Engineer: How does an antibody grip a surface that mixes charged side chains, exposed loop backbone and greasy helical patches? That is the problem on this DUF433 domain-containing protein from Alphaproteobacteria.

The target sequence is MLLLKRIVATPGVLGGKPRVDGTRVGVSHILAALAAGDTADEIVEALPWLSHDDIKAALLYGAYSAERPPVQAAE

The starting Fv is VH: QVQLVQSGAEVKKTGSSVKVSCKASGYRRGNYVMHWVRQAPGQALEWMGHFVRKDGSAKYNDKFKGRVTLTVDRSMSTAYMELSSLRSEDTAMYYCKTLRDDDDYWGQGTMVTVSS VL: DIVMTQSPDSLAVSLGERATINCKSSQSLERKNLGLIFLTWYQQKPGQPPKLLIYWASNRQSGVPDRFSGSGSGTDFTLTISSLQAEDVAVYYCQNERGGTVTFGQGTKVEIK

Here is the predicted structure of the unmutated complex.
Amino acid sequence: MLLLKRIVATPGVLGGKPRVDGTRVGVSHILAALAAGDTADEIVEALPWLSHDDIKAALLYGAYSAERPPVQAAE
Amino acid sequence: QVQLVQSGAEVKKTGSSVKVSCKASGYRRGNYVMHWVRQAPGQALEWMGHFVRKDGSAKYNDKFKGRVTLTVDRSMSTAYMELSSLRSEDTAMYYCKTLRDDDDYWGQGTMVTVSS
Amino acid sequence: DIVMTQSPDSLAVSLGERATINCKSSQSLERKNLGLIFLTWYQQKPGQPPKLLIYWASNRQSGVPDRFSGSGSGTDFTLTISSLQAEDVAVYYCQNERGGTVTFGQGTKVEIK
């Protein structure tokens, strides 16, 4: 899926956190807004340089990140 | 580091058009948003519009709708702002600017003087 | 469009003293669910393009001296220069990006008294 290419992480930019390529907008900003009840349309209206594919990319990034098991102490 | 270098000053007559270029150097591959901002002598900054490389879209300040066209060349290294049907009140310094990641870059400005 | 109104239009401040510039927007610049405030401050020195000082109301751009600070929320914003230096003589602009269009305040000229 080419959508994930829209997400980058660069040392020194947004503390190295994942963001939409070319912007300061982090995946965490987008996911928090969605969790609070914003629609993709409302986010793009607020950040009009973003596209709906950027919103989908943030969601996909979150989904793939959630596939990794958490680091657990010895059980 | 990105550097934005604009074309030279222009003297134009009313009713003609001007096309200002803005070349990005030191630019990495990837998306950018190029804004165009003007400033008449002694006046405030005025946003004209922006072009988004990612999807090729442009958005314009309604004040200029119909007279401003924002484009980039095929290599995506040079942006253009064309203003048609020039009036004397279009006399201003014209800037390109981009925000790339966490960095803010401005061209040096292009003075456009419009006379009758 | 969101109207941005700065005050004062001009300000004379002695070297080493505090300079305070206010900016008021006609609508809230907050997007609480995003956690962002769409207010930017620029500095413009004579004969030069503008330089970014503060983004998202209070975040200092890299390379900007820490005597510059931004504060405020909603519709009321402040740029503070804690100890004015000679090189701070400039016109300062607030800018909004909420709603997809960009508008600037009319500018505040800062001079040495």

Analyst: Buried charges and backbone groups need partners to replace the water they lose, while greasy patches need a close fit. Every structure and binding change here is computed, not measured. Numbering runs sequentially along each chain, and each round is compared with the reference, the best design so far.

Engineer: Round 1 changes heavy glycine 30 to glutamate. The glycine has no regular partner. What happens?

Analyst: Predicted binding is essentially unchanged, so the starting design remains the reference. The glutamate finds no partner either, and heavy Asp102 loses its salt bridge to target Arg24 at no evident cost.

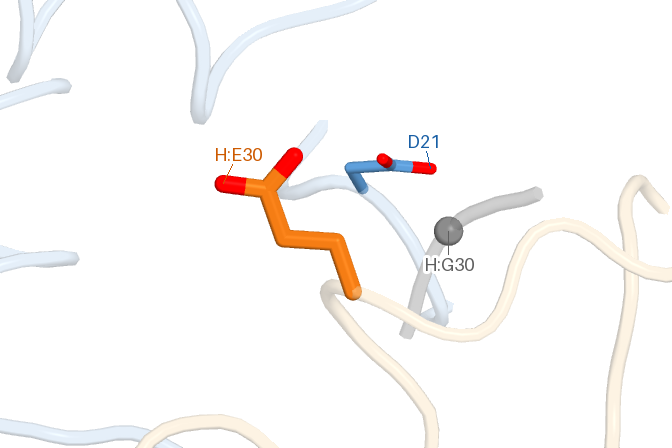
Heavy glycine 30 to glutamate near target Asp21, with the old side chain gray, the new one orange and target residues blue. Here and below, any dashes link polar atoms that lie close in one sampled model; the text counts only contacts that most of the models share.

Engineer: Round 2 changes heavy lysine 54 to asparagine, heavy aspartate 102 to tryptophan and light leucine 36 to tyrosine. Lys54 sits near target Arg6, Asp102 pairs with target Arg24, and Leu36 rests against target His29.

Analyst: Predicted binding is greatly reduced, and the complex has no reliable placement. The larger rings may crowd the interface, but no single mutation can be blamed.

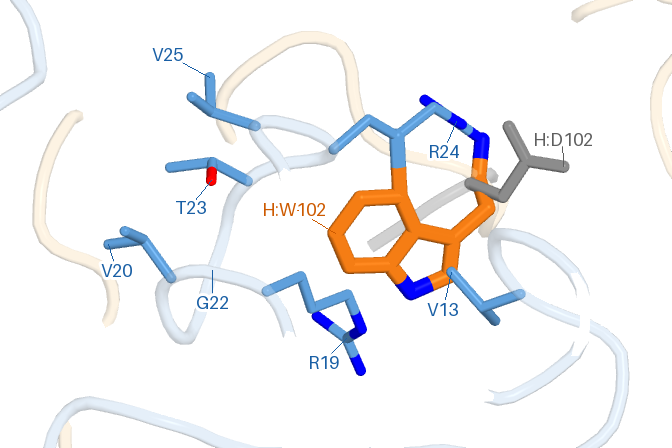
Heavy aspartate 102 to tryptophan, with target Val13 and Arg19 through Val25.

Engineer: Round 3 is all in the light chain: leucine 34 to lysine, glycine 99 to tyrosine and glycine 100 to histidine. Leu34 lies against target Ala33 and Leu47, and both glycines graze target Glu45.

Analyst: This set reduces predicted binding. His100 hydrogen-bonds to target Glu45, but Lys34 and Tyr99 hold nothing, and light Asn33 loses some packing. Giving up a hydrophobic contact for a charged side chain plausibly contributes.

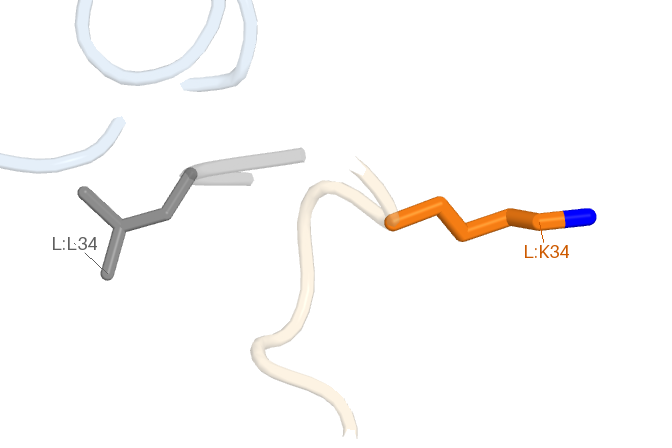
Light leucine 34 to lysine, with the old binder overlaid on the new pose and no target residue near enough to draw.

Engineer: Round 4 changes heavy aspartate 55 to serine, leucine 99 to serine and arginine 100 to lysine. Asp55 has no partner, while in CDR-H3 Leu99 leans on target Arg24 and Arg100 brushes target Asp21 and Gly22.

Analyst: The result is about the same predicted binding, so the reference stays. Ser55 is unengaged, and Ser99 and Lys100 just skim target Gly22. The leucine's contact seems dispensable.

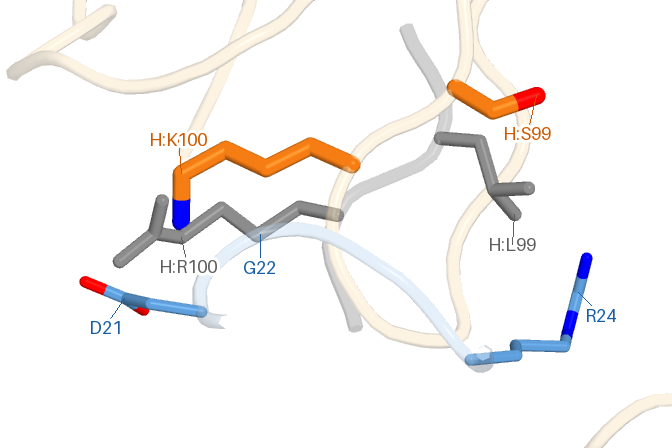
Heavy arginine 100 to lysine and leucine 99 to serine, with target Asp21, Gly22 and Arg24.

Engineer: Round 5 changes only light glycine 100 to serine. That CDR-L3 glycine lightly contacts target Glu45 and Pro48.

Analyst: Predicted binding is reduced. The serine makes no lasting contact, heavy Asp101 loses its backbone bond to target Gly22, and heavy Asp102 loses its salt bridge. Glycine may allow a loop shape that a side chain disturbs, which would also fit round 3.

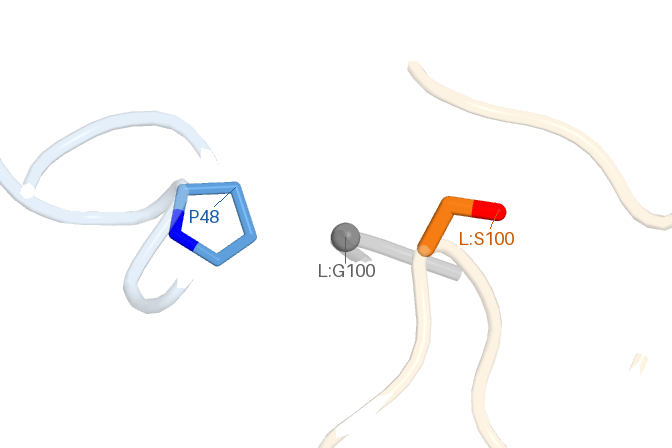
Light glycine 100 to serine beside target Pro48.

Engineer: Round 6 changes heavy leucine 99 to glutamate, again replacing the residue that leans on target Arg24.

Analyst: No real change in predicted binding follows, and the mutation is not kept. The glutamate only grazes target Gly22, and heavy Asp102 lets go of target Arg24. An opposite charge nearby does not guarantee a salt bridge.

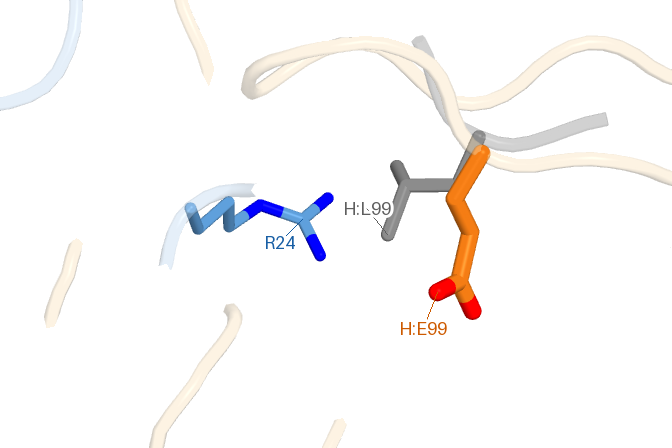
Heavy leucine 99 to glutamate beside target Arg24.

Engineer: Round 7 changes heavy aspartate 101 to tyrosine, light asparagine 33 to histidine and light leucine 34 to histidine. Asp101 bonds to target Arg19 and Gly22, Asn33 hydrogen-bonds to target Asp38, and Leu34 covers target Ala33 and Leu47.

Analyst: Predicted binding is sharply reduced, with no trustworthy pose to inspect. Replacing well-matched residues in both chains probably removes too much support at once.

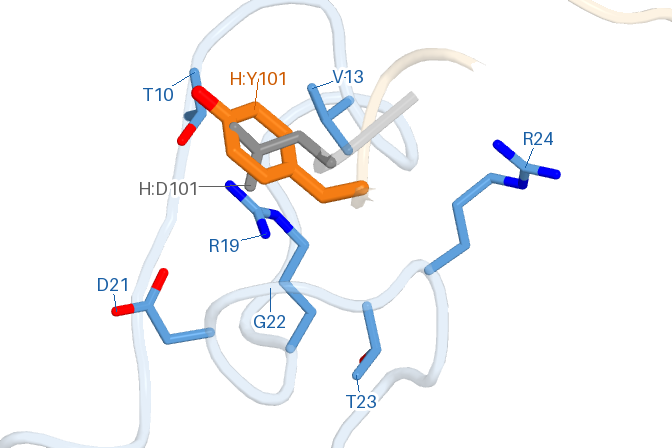
Heavy aspartate 101 to tyrosine, with target residues including Arg19, Gly22 and Arg24.

Engineer: Round 8 changes heavy valine 52 to tyrosine, light arginine 31 to leucine and light glycine 100 to valine. Val52 has no partner, Arg31 lies against target Ala46, and Gly100 skims target Glu45 and Pro48.

Analyst: Together they greatly reduce predicted binding and leave the placement uncertain. That fits a preference for light Gly100, though the other mutations could matter as much.

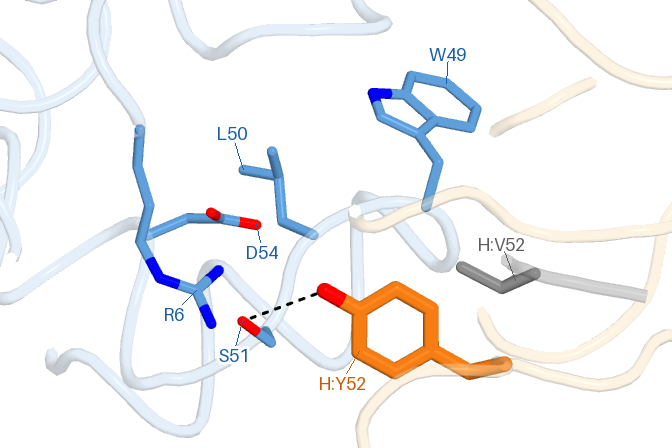
Heavy valine 52 to tyrosine, with target Arg6, Trp49, Leu50, Ser51 and Asp54.

Engineer: Round 9 combines heavy leucine 99 to glutamate, heavy aspartate 103 to asparagine and light glycine 35 to arginine. Of the old residues, only Leu99 has a regular contact, with target Arg24.

Analyst: Predicted binding is improved, and all three mutations enter the new reference. Glu99 now forms a salt bridge with target Arg24 as heavy Asp102 gives up its own. Asn103 brushes that arginine, light Arg35 meets target Ala32, and heavy Arg28 pairs with target Asp21. Glu99 alone made no difference, so perhaps neutralizing a nearby acid helps it settle.

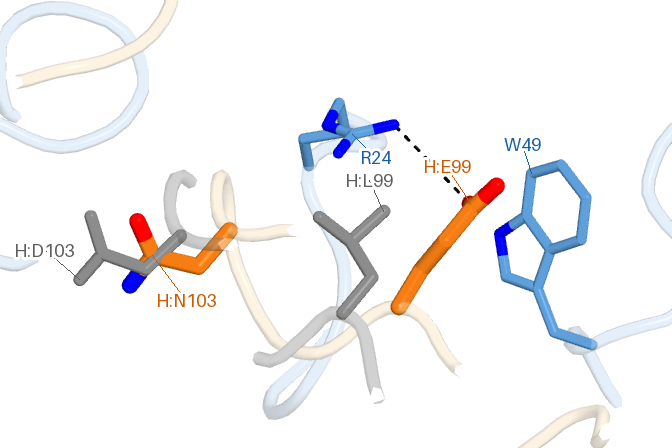
Heavy leucine 99 to glutamate and aspartate 103 to asparagine, with target Arg24 and Trp49.

Engineer: Round 10 returns to heavy glycine 30 to glutamate. In this reference the CDR-H1 glycine still has no partner.

Analyst: Here predicted binding is greatly improved, making this the reference. Glu30 forms a salt bridge with target Arg6. Heavy Arg29 gains hydrogen bonds to the backbone of target Asp21 and Trp49, while heavy Arg28 releases Asp21. The same mutation did nothing in round 1, so the round 9 changes apparently let this loop engage differently.

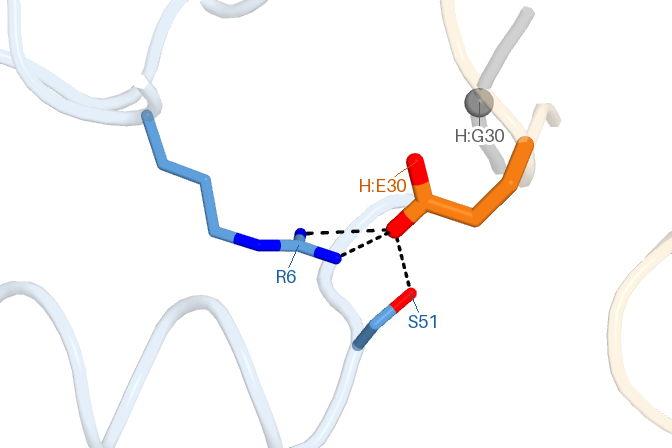
Heavy glycine 30 to glutamate, with target Arg6 and Ser51 and the old binder overlaid on the new pose.

Engineer: Round 11 changes heavy arginine 29 to histidine, heavy aspartate 102 to isoleucine and light tryptophan 56 to serine. Besides its backbone bonds, Arg29 pairs with target Asp54. Asp102 touches target Val13, and Trp56 lies against target Arg24 and Trp49.

Analyst: A large reduction in predicted binding results. His29 reaches only target Asp21, Ser56 holds nothing, and heavy Glu30 loses its salt bridge. Ile102 adds contact with target Arg24, but that seemingly cannot replace the arginine's reach and the tryptophan's broad ring.

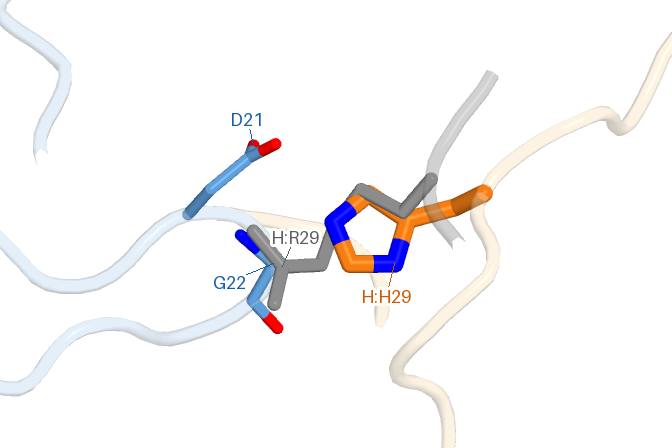
Heavy arginine 29 to histidine, with target Asp21 and Gly22 and the old binder overlaid on the new pose.

Engineer: Round 12 changes heavy arginine 100 to lysine, light arginine 31 to asparagine and light asparagine 59 to arginine. Arg100 rests on target Gly22, while Arg31 and Asn59 graze target Ala46 and Leu14, respectively.

Analyst: Predicted binding is improved, and the reference takes all three. Lys100 and Asn31 make only faint contacts. Arg59 lies against target Leu14, though near the like charge of target Lys17. The contacts do not clearly explain the gain.

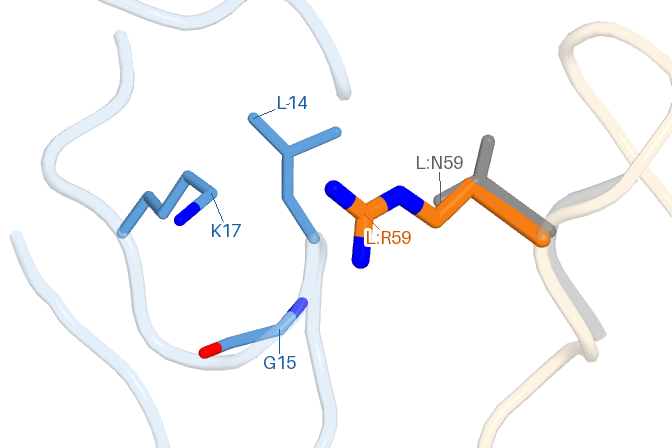
Light asparagine 59 to arginine, with target Leu14, Gly15 and Lys17.

Engineer: Round 13 changes heavy lysine 100 to arginine, light asparagine 33 to aspartate and light tyrosine 55 to histidine. Lys100 skims target Gly22 and Arg24, and Asn33 hydrogen-bonds to target Asp38. Tyr55, in the framework, bonds to target Leu14's backbone and touches Arg24.

Analyst: Predicted binding is much reduced. Arg100 returns to target Gly22, Asp33 faces target Asp38 with a like charge instead of a hydrogen bond, and His55 loses the Leu14 bond. Repulsion and the lost bonds are likely contributors.

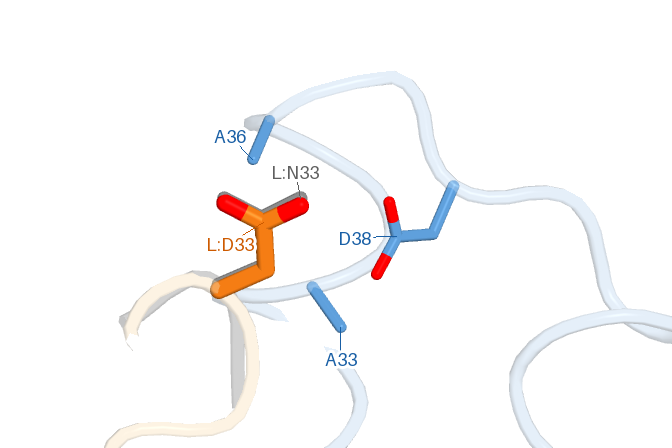
Light asparagine 33 to aspartate, with target Ala33, Ala36 and Asp38.

Engineer: Round 14 changes light arginine 35 to glycine, isoleucine 37 to threonine and arginine 59 to aspartate. The arginines contact target Ala32 and Leu14, respectively, and Ile37 has no partner.

Analyst: Predicted binding is about unchanged, so the reference stands. Gly35 grazes target His29, Asp59 grazes target Leu14, and Thr37 stays unengaged. Neither arginine looks essential, although both arrived in improving rounds.

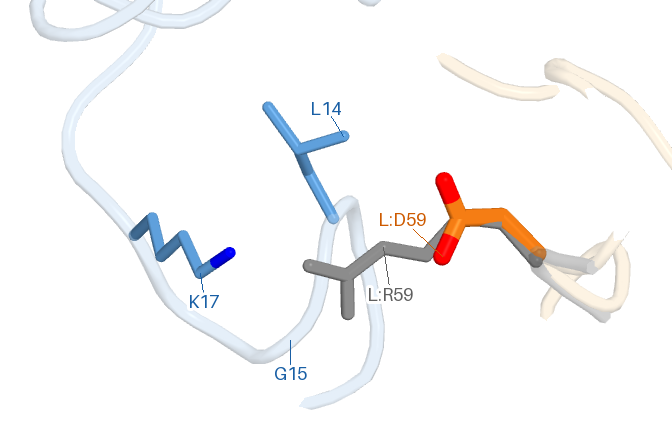
Light arginine 59 to aspartate, with target Leu14, Gly15 and Lys17.

Engineer: Round 15 changes heavy aspartate 101 to alanine, heavy aspartate 104 to glutamate and light arginine 60 to aspartate. Asp101 pairs with target Arg19 and bonds to Gly22 and Arg24. Asp104 pairs with target Arg24, and Arg60 brushes target Gly12.

Analyst: The combination strongly reduces predicted binding. Ala101 and Glu104 keep only glancing contacts, Asp60 has none, and heavy Arg29 loses its backbone bonds. The salt bridges appear to need both the right charge and the right length.

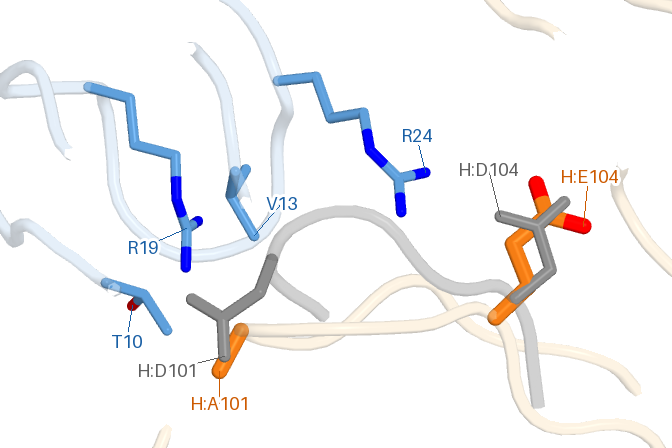
Heavy aspartates 101 to alanine and 104 to glutamate, with target Thr10, Val13, Arg19 and Arg24 and the old binder overlaid on the new pose.

Engineer: Round 16 changes heavy lysine 100 to tryptophan, aspartate 101 to leucine and aspartate 102 to leucine. Lys100 skims target Gly22 and Arg24, Asp101 holds target Arg19 and Gly22, and Asp102 touches target Val13.

Analyst: Predicted binding is reduced by a wide margin. Trp100 hardly engages, while Leu102 contacts target Val13 and Arg24. Leu101 keeps a backbone bond to target Gly22 but cannot pair with Arg19, suggesting that hydrophobic bulk is a poor substitute for that charge.

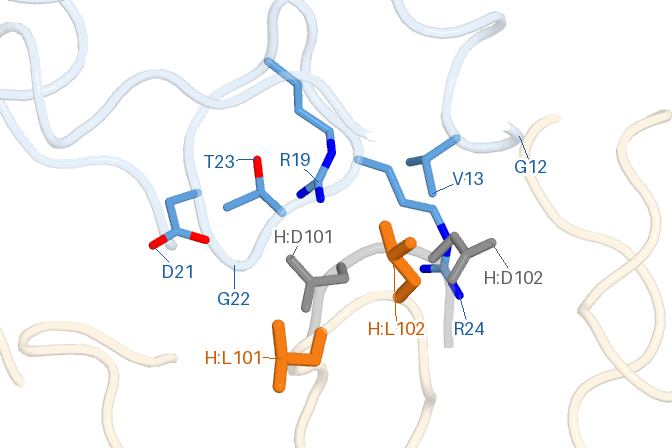
Heavy aspartates 101 and 102 to leucine, with target residues including Val13, Arg19, Gly22 and Arg24.

Engineer: Round 17 changes heavy asparagine 31 to glycine, asparagine 103 to threonine and aspartate 104 to proline. Asn31 bonds to the backbone of target Pro48 and Trp49, and the other two hold target Arg24.

Analyst: Predicted binding is greatly reduced. Gly31 just grazes target Trp49, Thr103 and Pro104 lose contact, and heavy Arg29 loses its backbone bonds. The polar networks of both heavy loops probably suffer together.

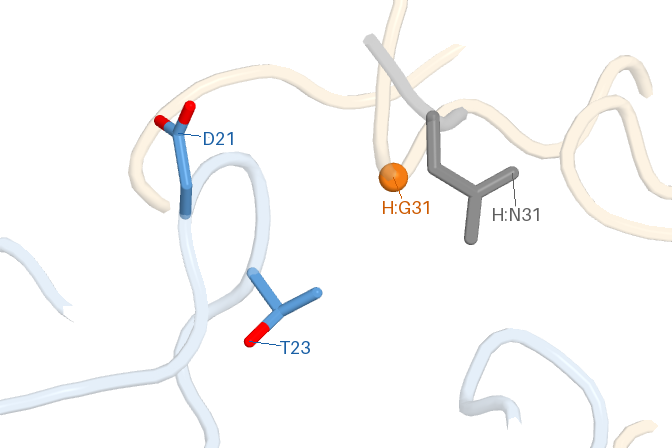
Heavy asparagine 31 to glycine, with target Asp21 and Thr23 and the old binder overlaid on the new pose.

Engineer: Which design is best overall?

Analyst: The round 12 design, with heavy Glu30, Glu99, Lys100 and Asn103, and light Asn31, Arg35 and Arg59. Its predicted binding is greatly improved over the start, and its interface is modelled with confidence.

Its sequence is VH: QVQLVQSGAEVKKTGSSVKVSCKASGYRRENYVMHWVRQAPGQALEWMGHFVRKDGSAKYNDKFKGRVTLTVDRSMSTAYMELSSLRSEDTAMYYCKTEKDDNDYWGQGTMVTVSS VL: DIVMTQSPDSLAVSLGERATINCKSSQSLENKNLRLIFLTWYQQKPGQPPKLLIYWASRRQSGVPDRFSGSGSGTDFTLTISSLQAEDVAVYYCQNERGGTVTFGQGTKVEIK

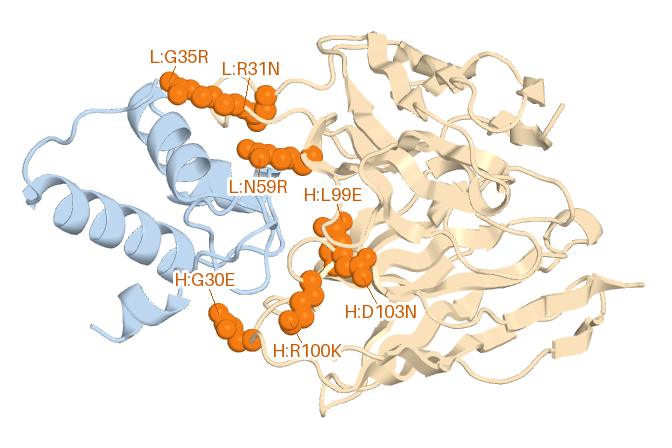
The whole final complex, with the target pale blue, the binder pale orange and side chains that differ from the start as orange spheres.

Engineer: What does this target want from a binder?

Analyst: The predictions favor acids placed against the target's arginines: heavy Glu30 at Arg6, Asp101 at Arg19, and Glu99 and Asp104 at Arg24. Glu30 has the clearest evidence, though only alongside the round 9 mutations. Heavy Arg29 and Asn31 supply hydrogen bonds to exposed target backbone.

On the light chain, they favor aromatic Tyr55 and Trp56 against target Arg24, hydrophobic Leu34, Leu36 and Phe38 around target Leu47, neutral Asn33 beside target Asp38, and glycine at 100. Light positions 35 and 59 look tolerant.

They disfavor replacing the CDR-H3 acids with hydrophobic residues, putting an acid against target Asp38, and shortening the side chains that reach target backbone. Most of those warnings come from combined mutations, so each position's share remains an inference.